# Side-chain swaps in a minibinder against an HTH LytTR-type domain

The target was an HTH LytTR-type domain-containing protein from Bacillota.

Target sequence: MIIKTSWENDMPLNELHIHANLKNKKEVESILLKIEKSQVLPLINPLNNRIVKVEINRISSIESYTQSSIVRVSNEKQEYFIQKRLKELDYLNQYGLFRVNNSVMVNLADVQSFQVIENARLEVSTVDNRSYIVSRHYAKKIKEELSCSNI

Starting binder sequence: QEEELSEAERRALRFAAFEFQLEFQAKGEPKALRLAQEVYRLVQAEPVDLRELRRALRRLRRAYREYRRRQ

Modelled complex:
């Protein structure tokens, strides 16, 4: 199958339009599934050391310590590990995971409330009732992102 | 007299157990791997059983020393 691209300035930023012959529906759907699978993060289950591919939009938080990070997944008690530090994971900003301090990223879609606290910091609370202190360095960006999400 | 594990100590032990698991899995040490997994399980329990955790840590340390001698 030949793939051609064109760019339209008028297209909504949150839309991708694909035009193809109906006979190719299954092949196009297979391509789209591969694109969706590229939005996963391979994590390690520390109870059995198996690799688990987790959709990035299900990630609630990431906490780094030394050379590794703990990854929490929404609605799961099981934590997972990845052998990466937050600096290697900054690309996850495009999926809604933002640094709140030097050691923690939080999925801002999971934030249910926040408040300004002393020293230009923020306290954010997630739907799983965890709280995180957003340090002064990150607070402006986090507040801006939370305001745009219409909470 | 006995110390409770602080949150910082629990965090450090969880990460340390994971680092041991990675090394033992990469080097084909299944008995030592299971010991590291047991430390992880014990340190994340609520509440933490410190007596069992200390025993597991001693077993893991012995297994690591033995493994290092073979390297």
């Amino acid at each position: 199958m030949i793939i051609k691209t064109s760019w339209e300035n008028d297209m909504p930023l949150n839309e991708l339009h694909i035009h193809a012959n109906l006979k190719n529906k299954k092949e196009v759907e297979s391509i789209l599934l591969k694109i969706e699978k590229s939005q996963v993060l391979p994590l390690i289950n520390p109870l059995n050391n198996r690799i688990v591919k987790v959709e990035i939009n299900r990630i609630s938080s990431i906490e780094s310590y030394t050379q590794s990070s703990i990854v929490r997944v929404s609605n799961e008690k099981q934590e997972y590990f990845i052998q990466k530090r937050l600096k290697e994971l900054d690309y996850l900003n495009q999926y809604g995971l933002f640094r709140v301090n030097n050691s923690v990223m939080v999925n801002l879609a999971d934030v249910q409330s926040f408040q300004v606290i002393e020293n230009a910091r923020l306290e954010v609370s997630t739907v799983d009732n965890r709280s995180y202190i957003v340090s002064r360095h990150y607070a402006k960006k986090i507040k801006e992102e939370l305001s745009c999400s219409n909470i | 007299q006995e110390e409770e594990l602080s949150e910082a100590e629990r965090r450090a032990l969880r990460f340390a157990a994971f680092e041991f698991q990675l090394e033992f899995q990469a080097k084909g040490e299944p008995k030592a791997l299971r010991l590291a997994q047991e430390v992880y399980r014990l340190v994340q329990a609520e509440p933490v059983d410190l007596r069992e955790l200390r025993r597991a840590l001693r077993r893991l340390r012995r297994a690591y020393r033995e493994y290092r001698r073979r390297q």

All structures and changes in binding described here are computational predictions, not experimental observations.

1. The first variant carried F15Q and E19K in the binder's first helix. F15 had rested against the target's Y65, S68, S69, I70 and F81, while E19 had hydrogen-bonded to S68. The variant was far inferior to the starting design by the score, and the model could not place it reliably. A polar glutamine probably replaced the buried ring poorly, and lysine cannot accept a hydrogen bond as glutamate can.

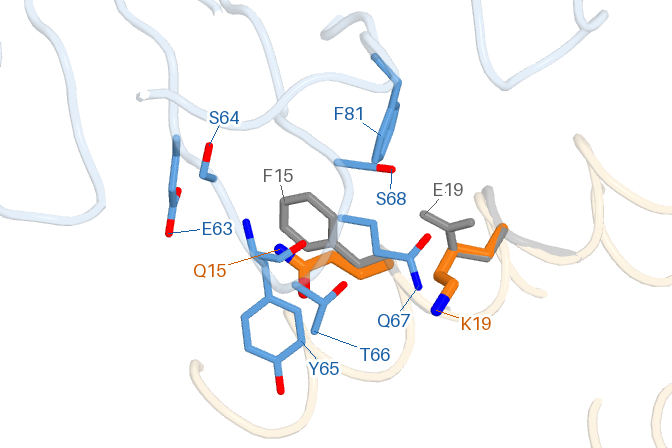
F15Q and E19K, laid onto the earlier pose near target Y65, S68 and F81, with old side chains gray, new ones orange and target residues blue. These views use one predicted model apiece and draw its polar contacts as dashes; the description keeps to bonds found in a majority of the models.

2. R14M, L22F, L33R and Y40W came together. Binder R14 had formed a salt bridge with target E79, L22 had touched Q83, and L33 had grazed N49. Y40 had lain against P46, L47 and F81 and hydrogen-bonded to E79. By the model, this variant was much less likely to bind. Its position was uncertain, but losing both the charge and the hydroxyl that served E79 is a plausible cause.

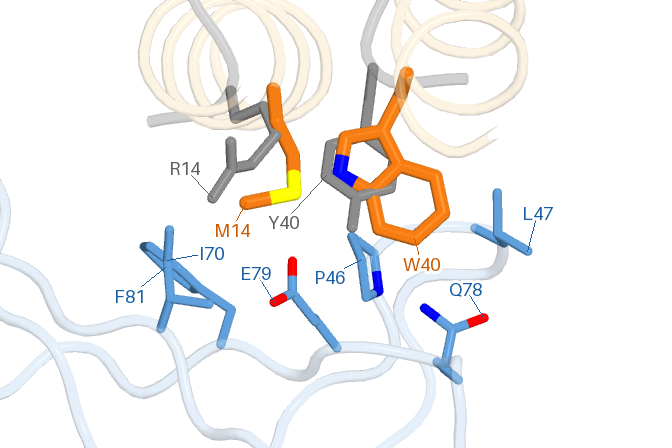
Y40W and R14M beside target P46, L47, I70, E79 and F81.

3. F15M and E19S replaced the binder's ring at the target's Y65, I70 and F81 and its hydrogen-bond partner for S68. The result was inferior by the score, with no dependable pose. Methionine is hydrophobic but lacks a flat aromatic face, and serine may have been too short to reach S68.

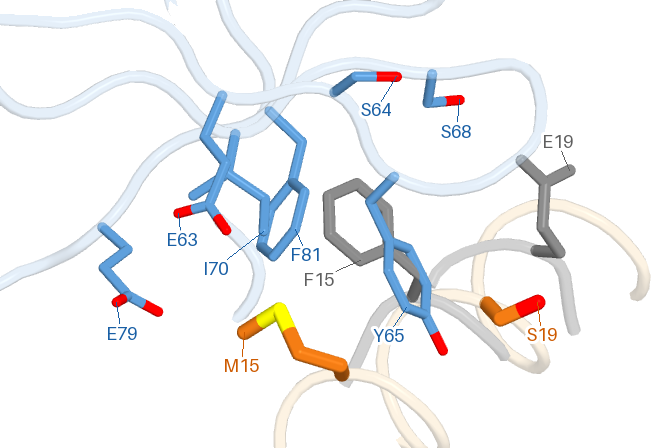
F15M and E19S with target Y65, S68, I70 and F81.

4. The swaps were R11N, E19N, Q25K and L33M. Binder R11 had paired with target E63 and E19 with S68, while Q25 and L33 had only brushed N49. Binding became far less likely, by the model, and no clear arrangement emerged. The short, neutral asparagines may have given up both polar links, though neither can be singled out.

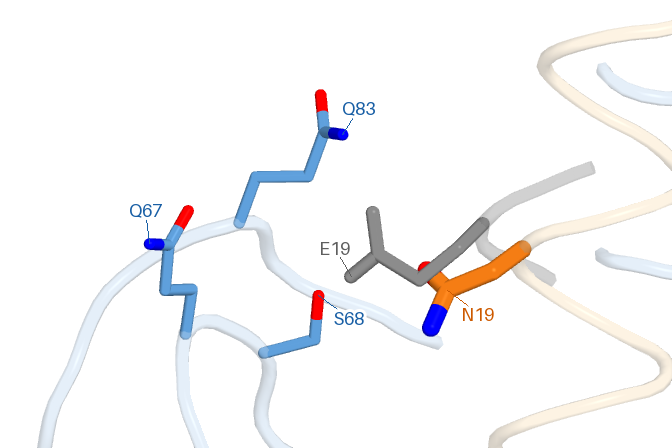
E19N near target Q67, S68 and Q83.

5. This variant combined R11I, A12E, Q21D and Q44A. Binder Q21 had hydrogen-bonded to target N49 and the backbone of P46, and R11 had formed its salt bridge with E63. A12 and Q44 had lightly touched Y65 and E79, respectively. The score rated the variant far inferior, and its placement was unresolved. Aspartate cannot donate a hydrogen bond to a backbone carbonyl, and added negative charge may have suited this partly acidic site poorly.

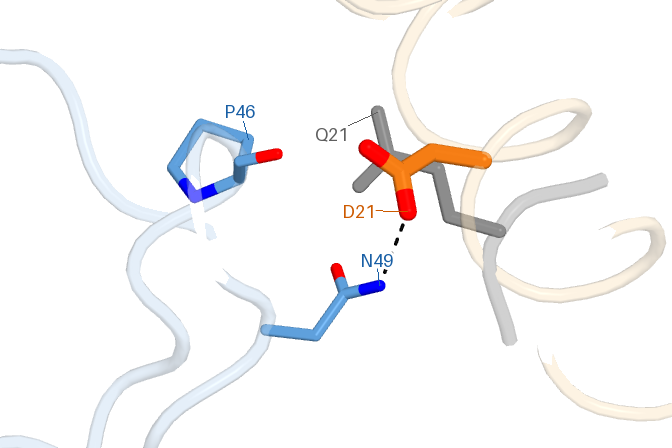
Q21D beside target P46 and N49.

6. E2R and Q21S were made together. Binder E2 lay in a loop without lasting target contact, whereas Q21 had leaned on and hydrogen-bonded to target P46 and N49. This variant was far superior by the score and became the best design so far. S21 kept a hydrogen bond to N49, and binder F18 now reached P46, although Q37 lost its bond to N49. The smaller serine may have let the helix settle against the target loop. R2 made no persistent contact, but a contribution from it cannot be excluded.

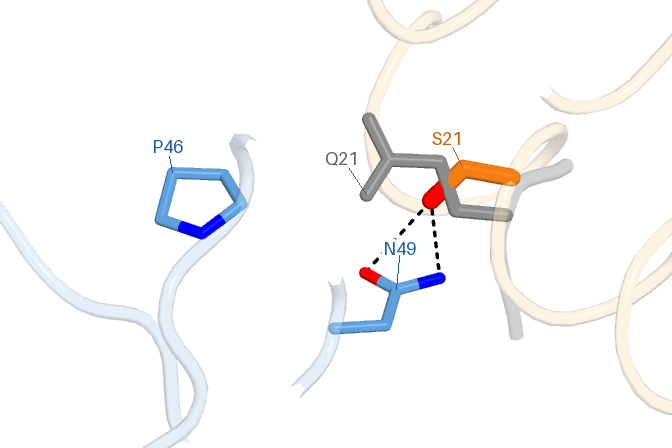
Q21S beside target P46 and N49.

7. E19H and S21D altered the binder's hydrogen-bond partners for target S68 and N49, respectively. The model judged the variant much less likely to bind than the best design so far and could not settle its orientation. Histidine differs from glutamate in reach and charge, while aspartate may have been costly to shield from water beside the target loop.

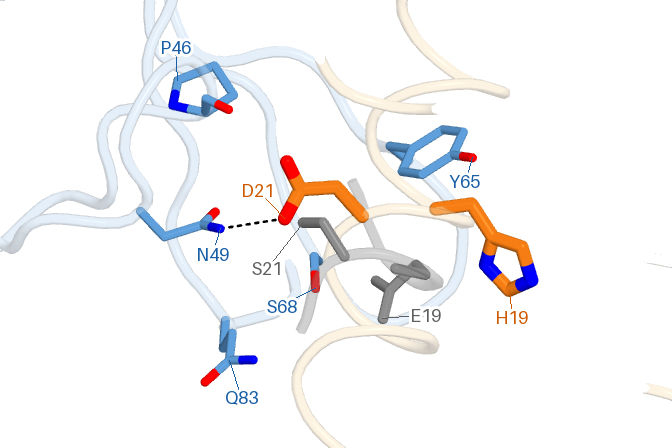
E19H and S21D with target P46, N49, Y65, S68 and Q83.

8. Q37R and Y40W changed the binder's second helix. Q37 had touched target L47, and Y40 had covered P46, L47 and F81 while hydrogen-bonding to E79. By the score the pair was far inferior, and the complex was poorly defined. Tryptophan, also present in variant 2, may have been too broad here or unable to reproduce the hydroxyl's bond, though it was never tested alone.

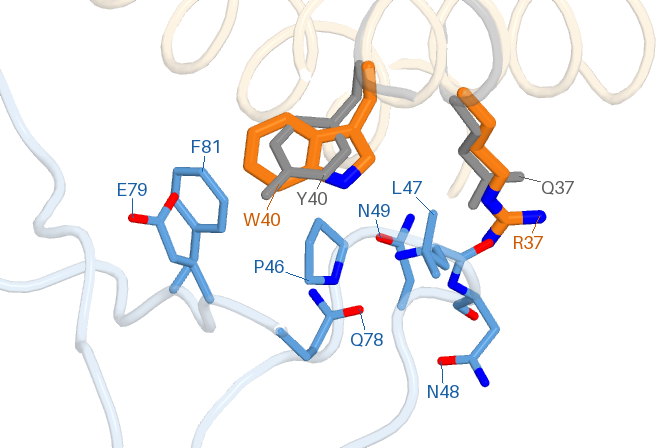
Y40W and Q37R near target P46, L47, N49, E79 and F81.

9. A12V and Q37Y enlarged the binder residues that had touched target Y65 and L47, respectively. The variant was more likely to bind, by the model, and both swaps were carried forward. V12 stayed against Y65. Y37 spread along the target loop from P46 to N49, hydrogen-bonding to N49 and the backbone of N48. A ring tipped with a hydroxyl can serve both the nonpolar and polar parts of such a loop, making Y37 the likelier, though unproven, source of the gain.

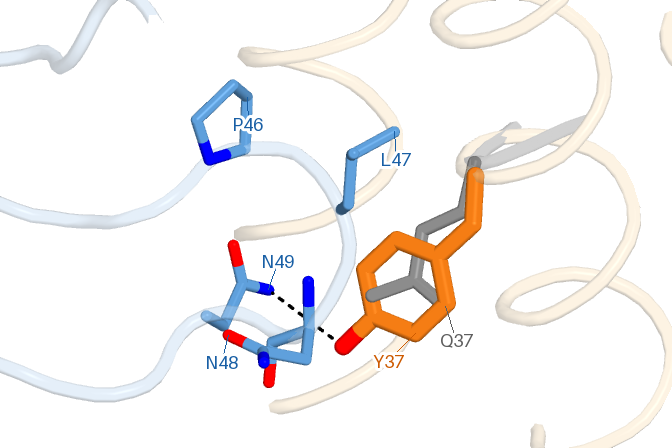
Q37Y along target P46, L47, N48 and N49.

10. R14K, F15L, F18I and Q25F all fell in the first helix. Binder R14 had met target I70 and E79, and F15 had lain among S64, Y65, S69, I70 and F81. F18 had contacted I44, P46, F81 and Q83, and Q25 had hydrogen-bonded to N49. This combination proved far inferior by the score, with no trustworthy pose. Although the charge and hydrophobic character at 14, 15 and 18 survived, the smaller side chains probably filled the interface less well, and F25 could not supply the hydrogen bond.

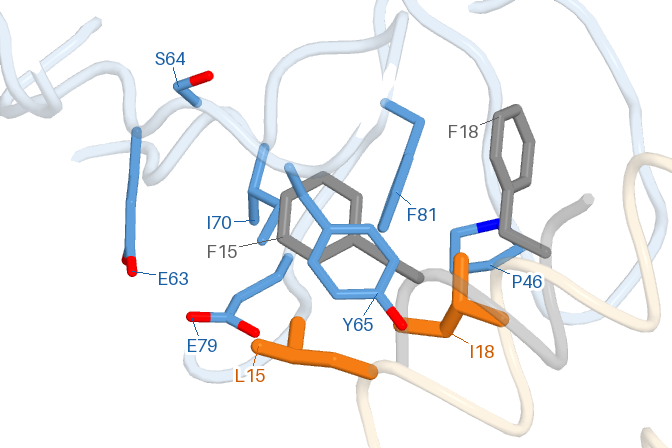
F15L and F18I near target P46, Y65, I70 and F81.

11. The variant carried E4P, R11L, L13I and L57F. Of the old binder residues, only R11 had held a steady target contact, its salt bridge with E63. The result was superior by the score and became the best design so far. L11 lay against target Y65, while the other new residues made no lasting contact. Binder E19 gained a hydrogen bond to target T66, and binder E46 a salt bridge to K77. R14 lost some contact with E79 but kept its salt bridge. Nonpolar contact with Y65 may have offset the lost pairing with E63, but the credit cannot be divided among the swaps.

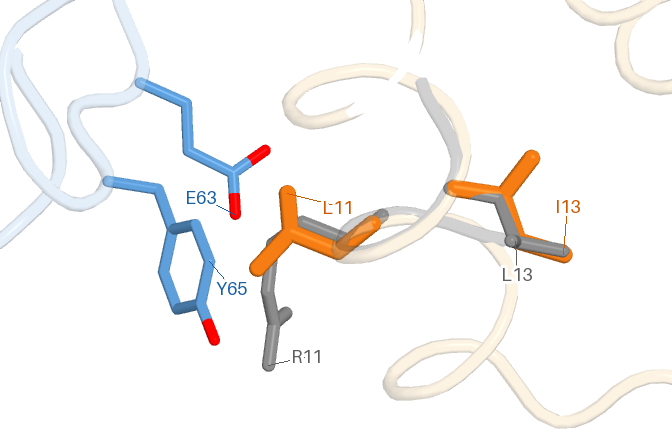
R11L and L13I with target E63 and Y65.

12. F15Y added a hydroxyl to the binder ring lodged among the target's S64, Y65, S68, S69, I70 and F81. E46R reversed the charge that had paired with target K77. By the model, binding was far less likely, and the binder's position became uncertain. The hydroxyl may have crowded a snug site, or arginine may have been repelled by K77.

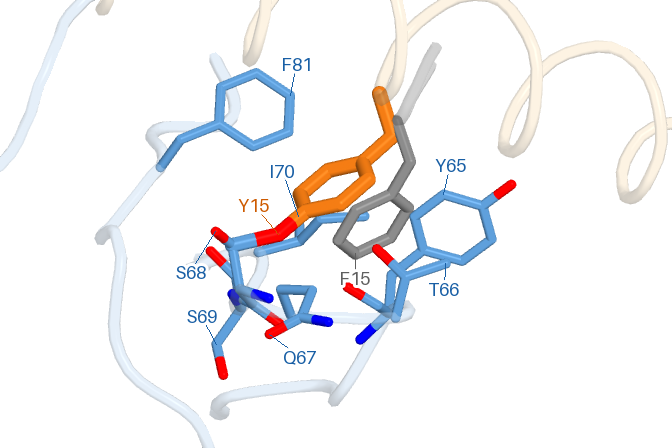
F15Y among target Y65, S68, S69, I70 and F81.

13. L11F, R14S, S21D and Y40R were combined. Binder L11 had touched target Y65, S21 had bonded to N49, and R14 and Y40 had both engaged E79, with Y40 also covering P46, L47 and F81. The variant was far inferior by the score and could not be positioned with confidence. Serine removed a salt bridge, and arginine probably could not replace the tyrosine's flat face. Aspartate at 21 again accompanied a large decline.

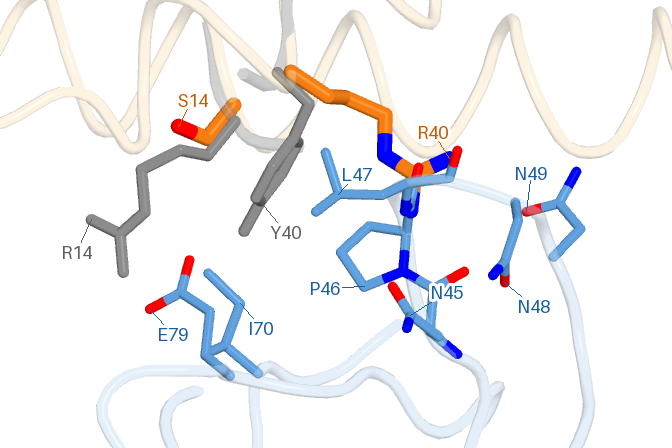
Y40R and R14S, laid onto the earlier pose near target P46, L47, I70 and E79.

14. The swaps were R14W and F18T. Binder R14 had touched target I70 and paired with E79, while F18 had rested on I44, P46 and F81. The model found this variant much less likely to bind and gave no reliable structure for the complex. Tryptophan offered E79 no countercharge, and the small threonine probably left a hydrophobic patch uncovered.

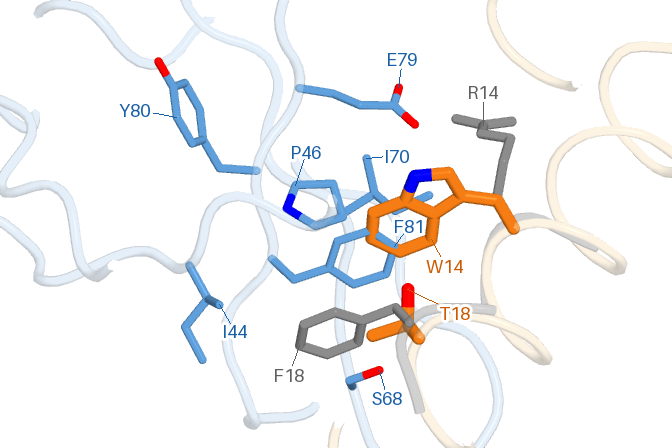
F18T and R14W, laid onto the earlier pose near target I44, P46, I70, E79 and F81.

15. V12W, R14F, E19Y and S21Y introduced aromatic rings along the first helix. Binder V12 had touched target Y65, R14 had paired with E79, E19 had bonded to T66 and S68, and S21 to N49. The score placed the variant far inferior to the best design so far. No firm pose emerged, but the rings probably disrupted polar pairings, and tyrosine may have been too large for position 21.

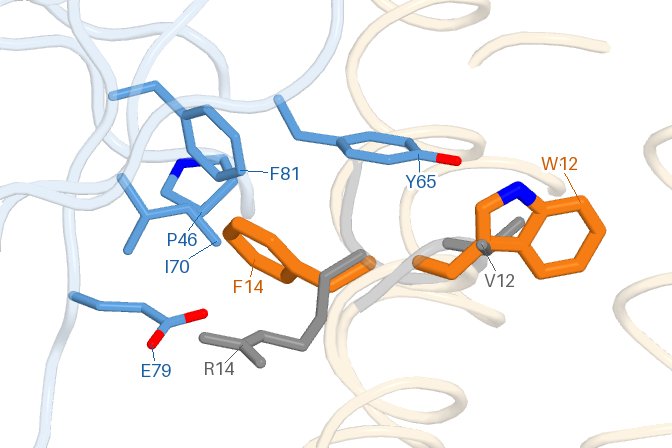
V12W and R14F, laid onto the earlier pose near target Y65, I70, E79 and F81.

16. L11R and V12F replaced binder residues that had both touched target Y65. This variant was about equally likely to bind, by the model, so the best design so far was retained. Both new residues contacted Y65, and R11 restored the salt bridge with E63, while binder R14 came near the like-charged target R72. This edge of the interface appeared to tolerate different side chains, although opposing effects may have cancelled.

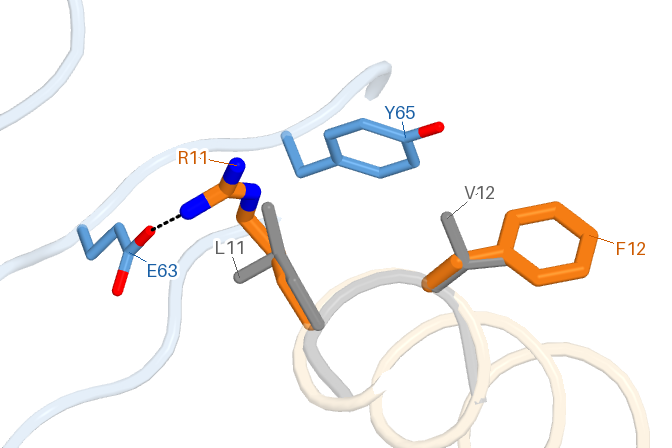
L11R and V12F beside target E63 and Y65.

17. E9Q, L11K, F15E and Y37Q came together. Binder E9 had no steady partner, L11 had touched target Y65, F15 had filled the site by Y65, I70 and F81, and Y37 had followed L47, N48 and N49. The variant was far inferior by the score. Q9 made no lasting contact, and K11 touched Y65 and paired with E63. E15 hydrogen-bonded to T66 and the backbone of T66 and Q67 but no longer reached I70 or F81, and Q37 engaged only L47. Binder R14 traded its contact with target I70 for a hydrogen bond to Y65, V12 left Y65, and E19 lost T66. The new polar bonds probably could not repay the loss of both aromatic rings.

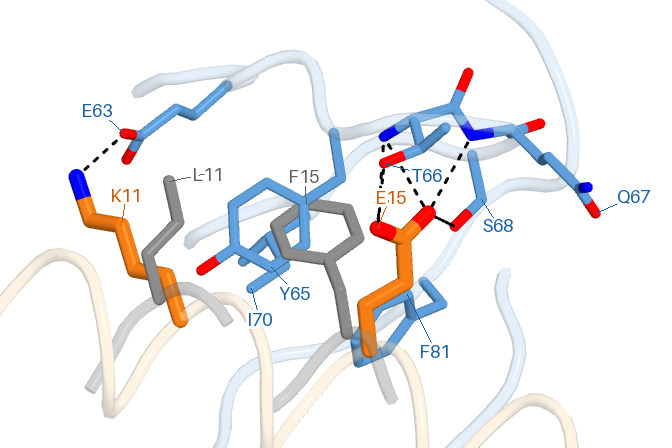
F15E and L11K near target E63, Y65, T66, Q67, I70 and F81.

The best design overall was variant 11, carrying E2R, E4P, R11L, A12V, L13I, Q21S, Q37Y and L57F. It was far superior to the start by the score, and its interface was predicted with confidence.

Final binder sequence: QREPLSEAERLVIRFAAFEFSLEFQAKGEPKALRLAYEVYRLVQAEPVDLRELRRAFRRLRRAYREYRRRQ

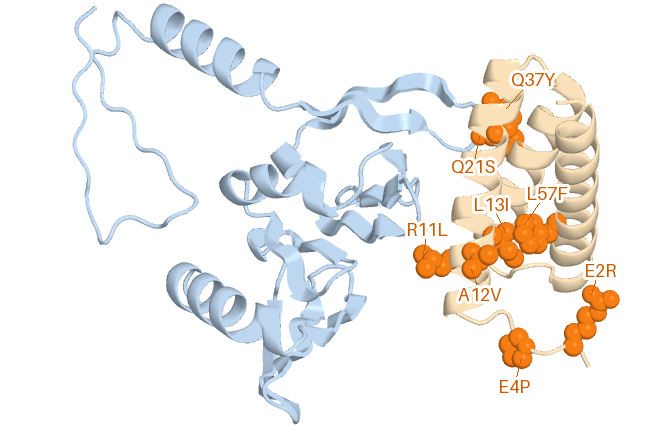
The final complex, with the target pale blue, the binder pale orange and side chains that differ from the start as orange spheres.

For this target, the predictions favor an aromatic core around target F81: binder F15 against Y65 and I70, F18 against I44 and P46, and Y40 against P46 and L47. Around that core they favor arginine at binder position 14 and the Y40 hydroxyl for target E79, and glutamate at 19 for T66 and S68. The target's N49 loop appears best served by a small polar residue at 21, glutamine at 25 and tyrosine at 37. Binder E46 adds a pairing with target K77, while positions 11 and 12 beside Y65 allow more freedom.

The predictions disfavor replacing the core rings, even with similar residues, as well as removing R14 or E19, placing aspartate at 21 or reversing the charge at 46. Because every variant combined several swaps, these preferences remain inferences from recurring patterns and modelled contacts.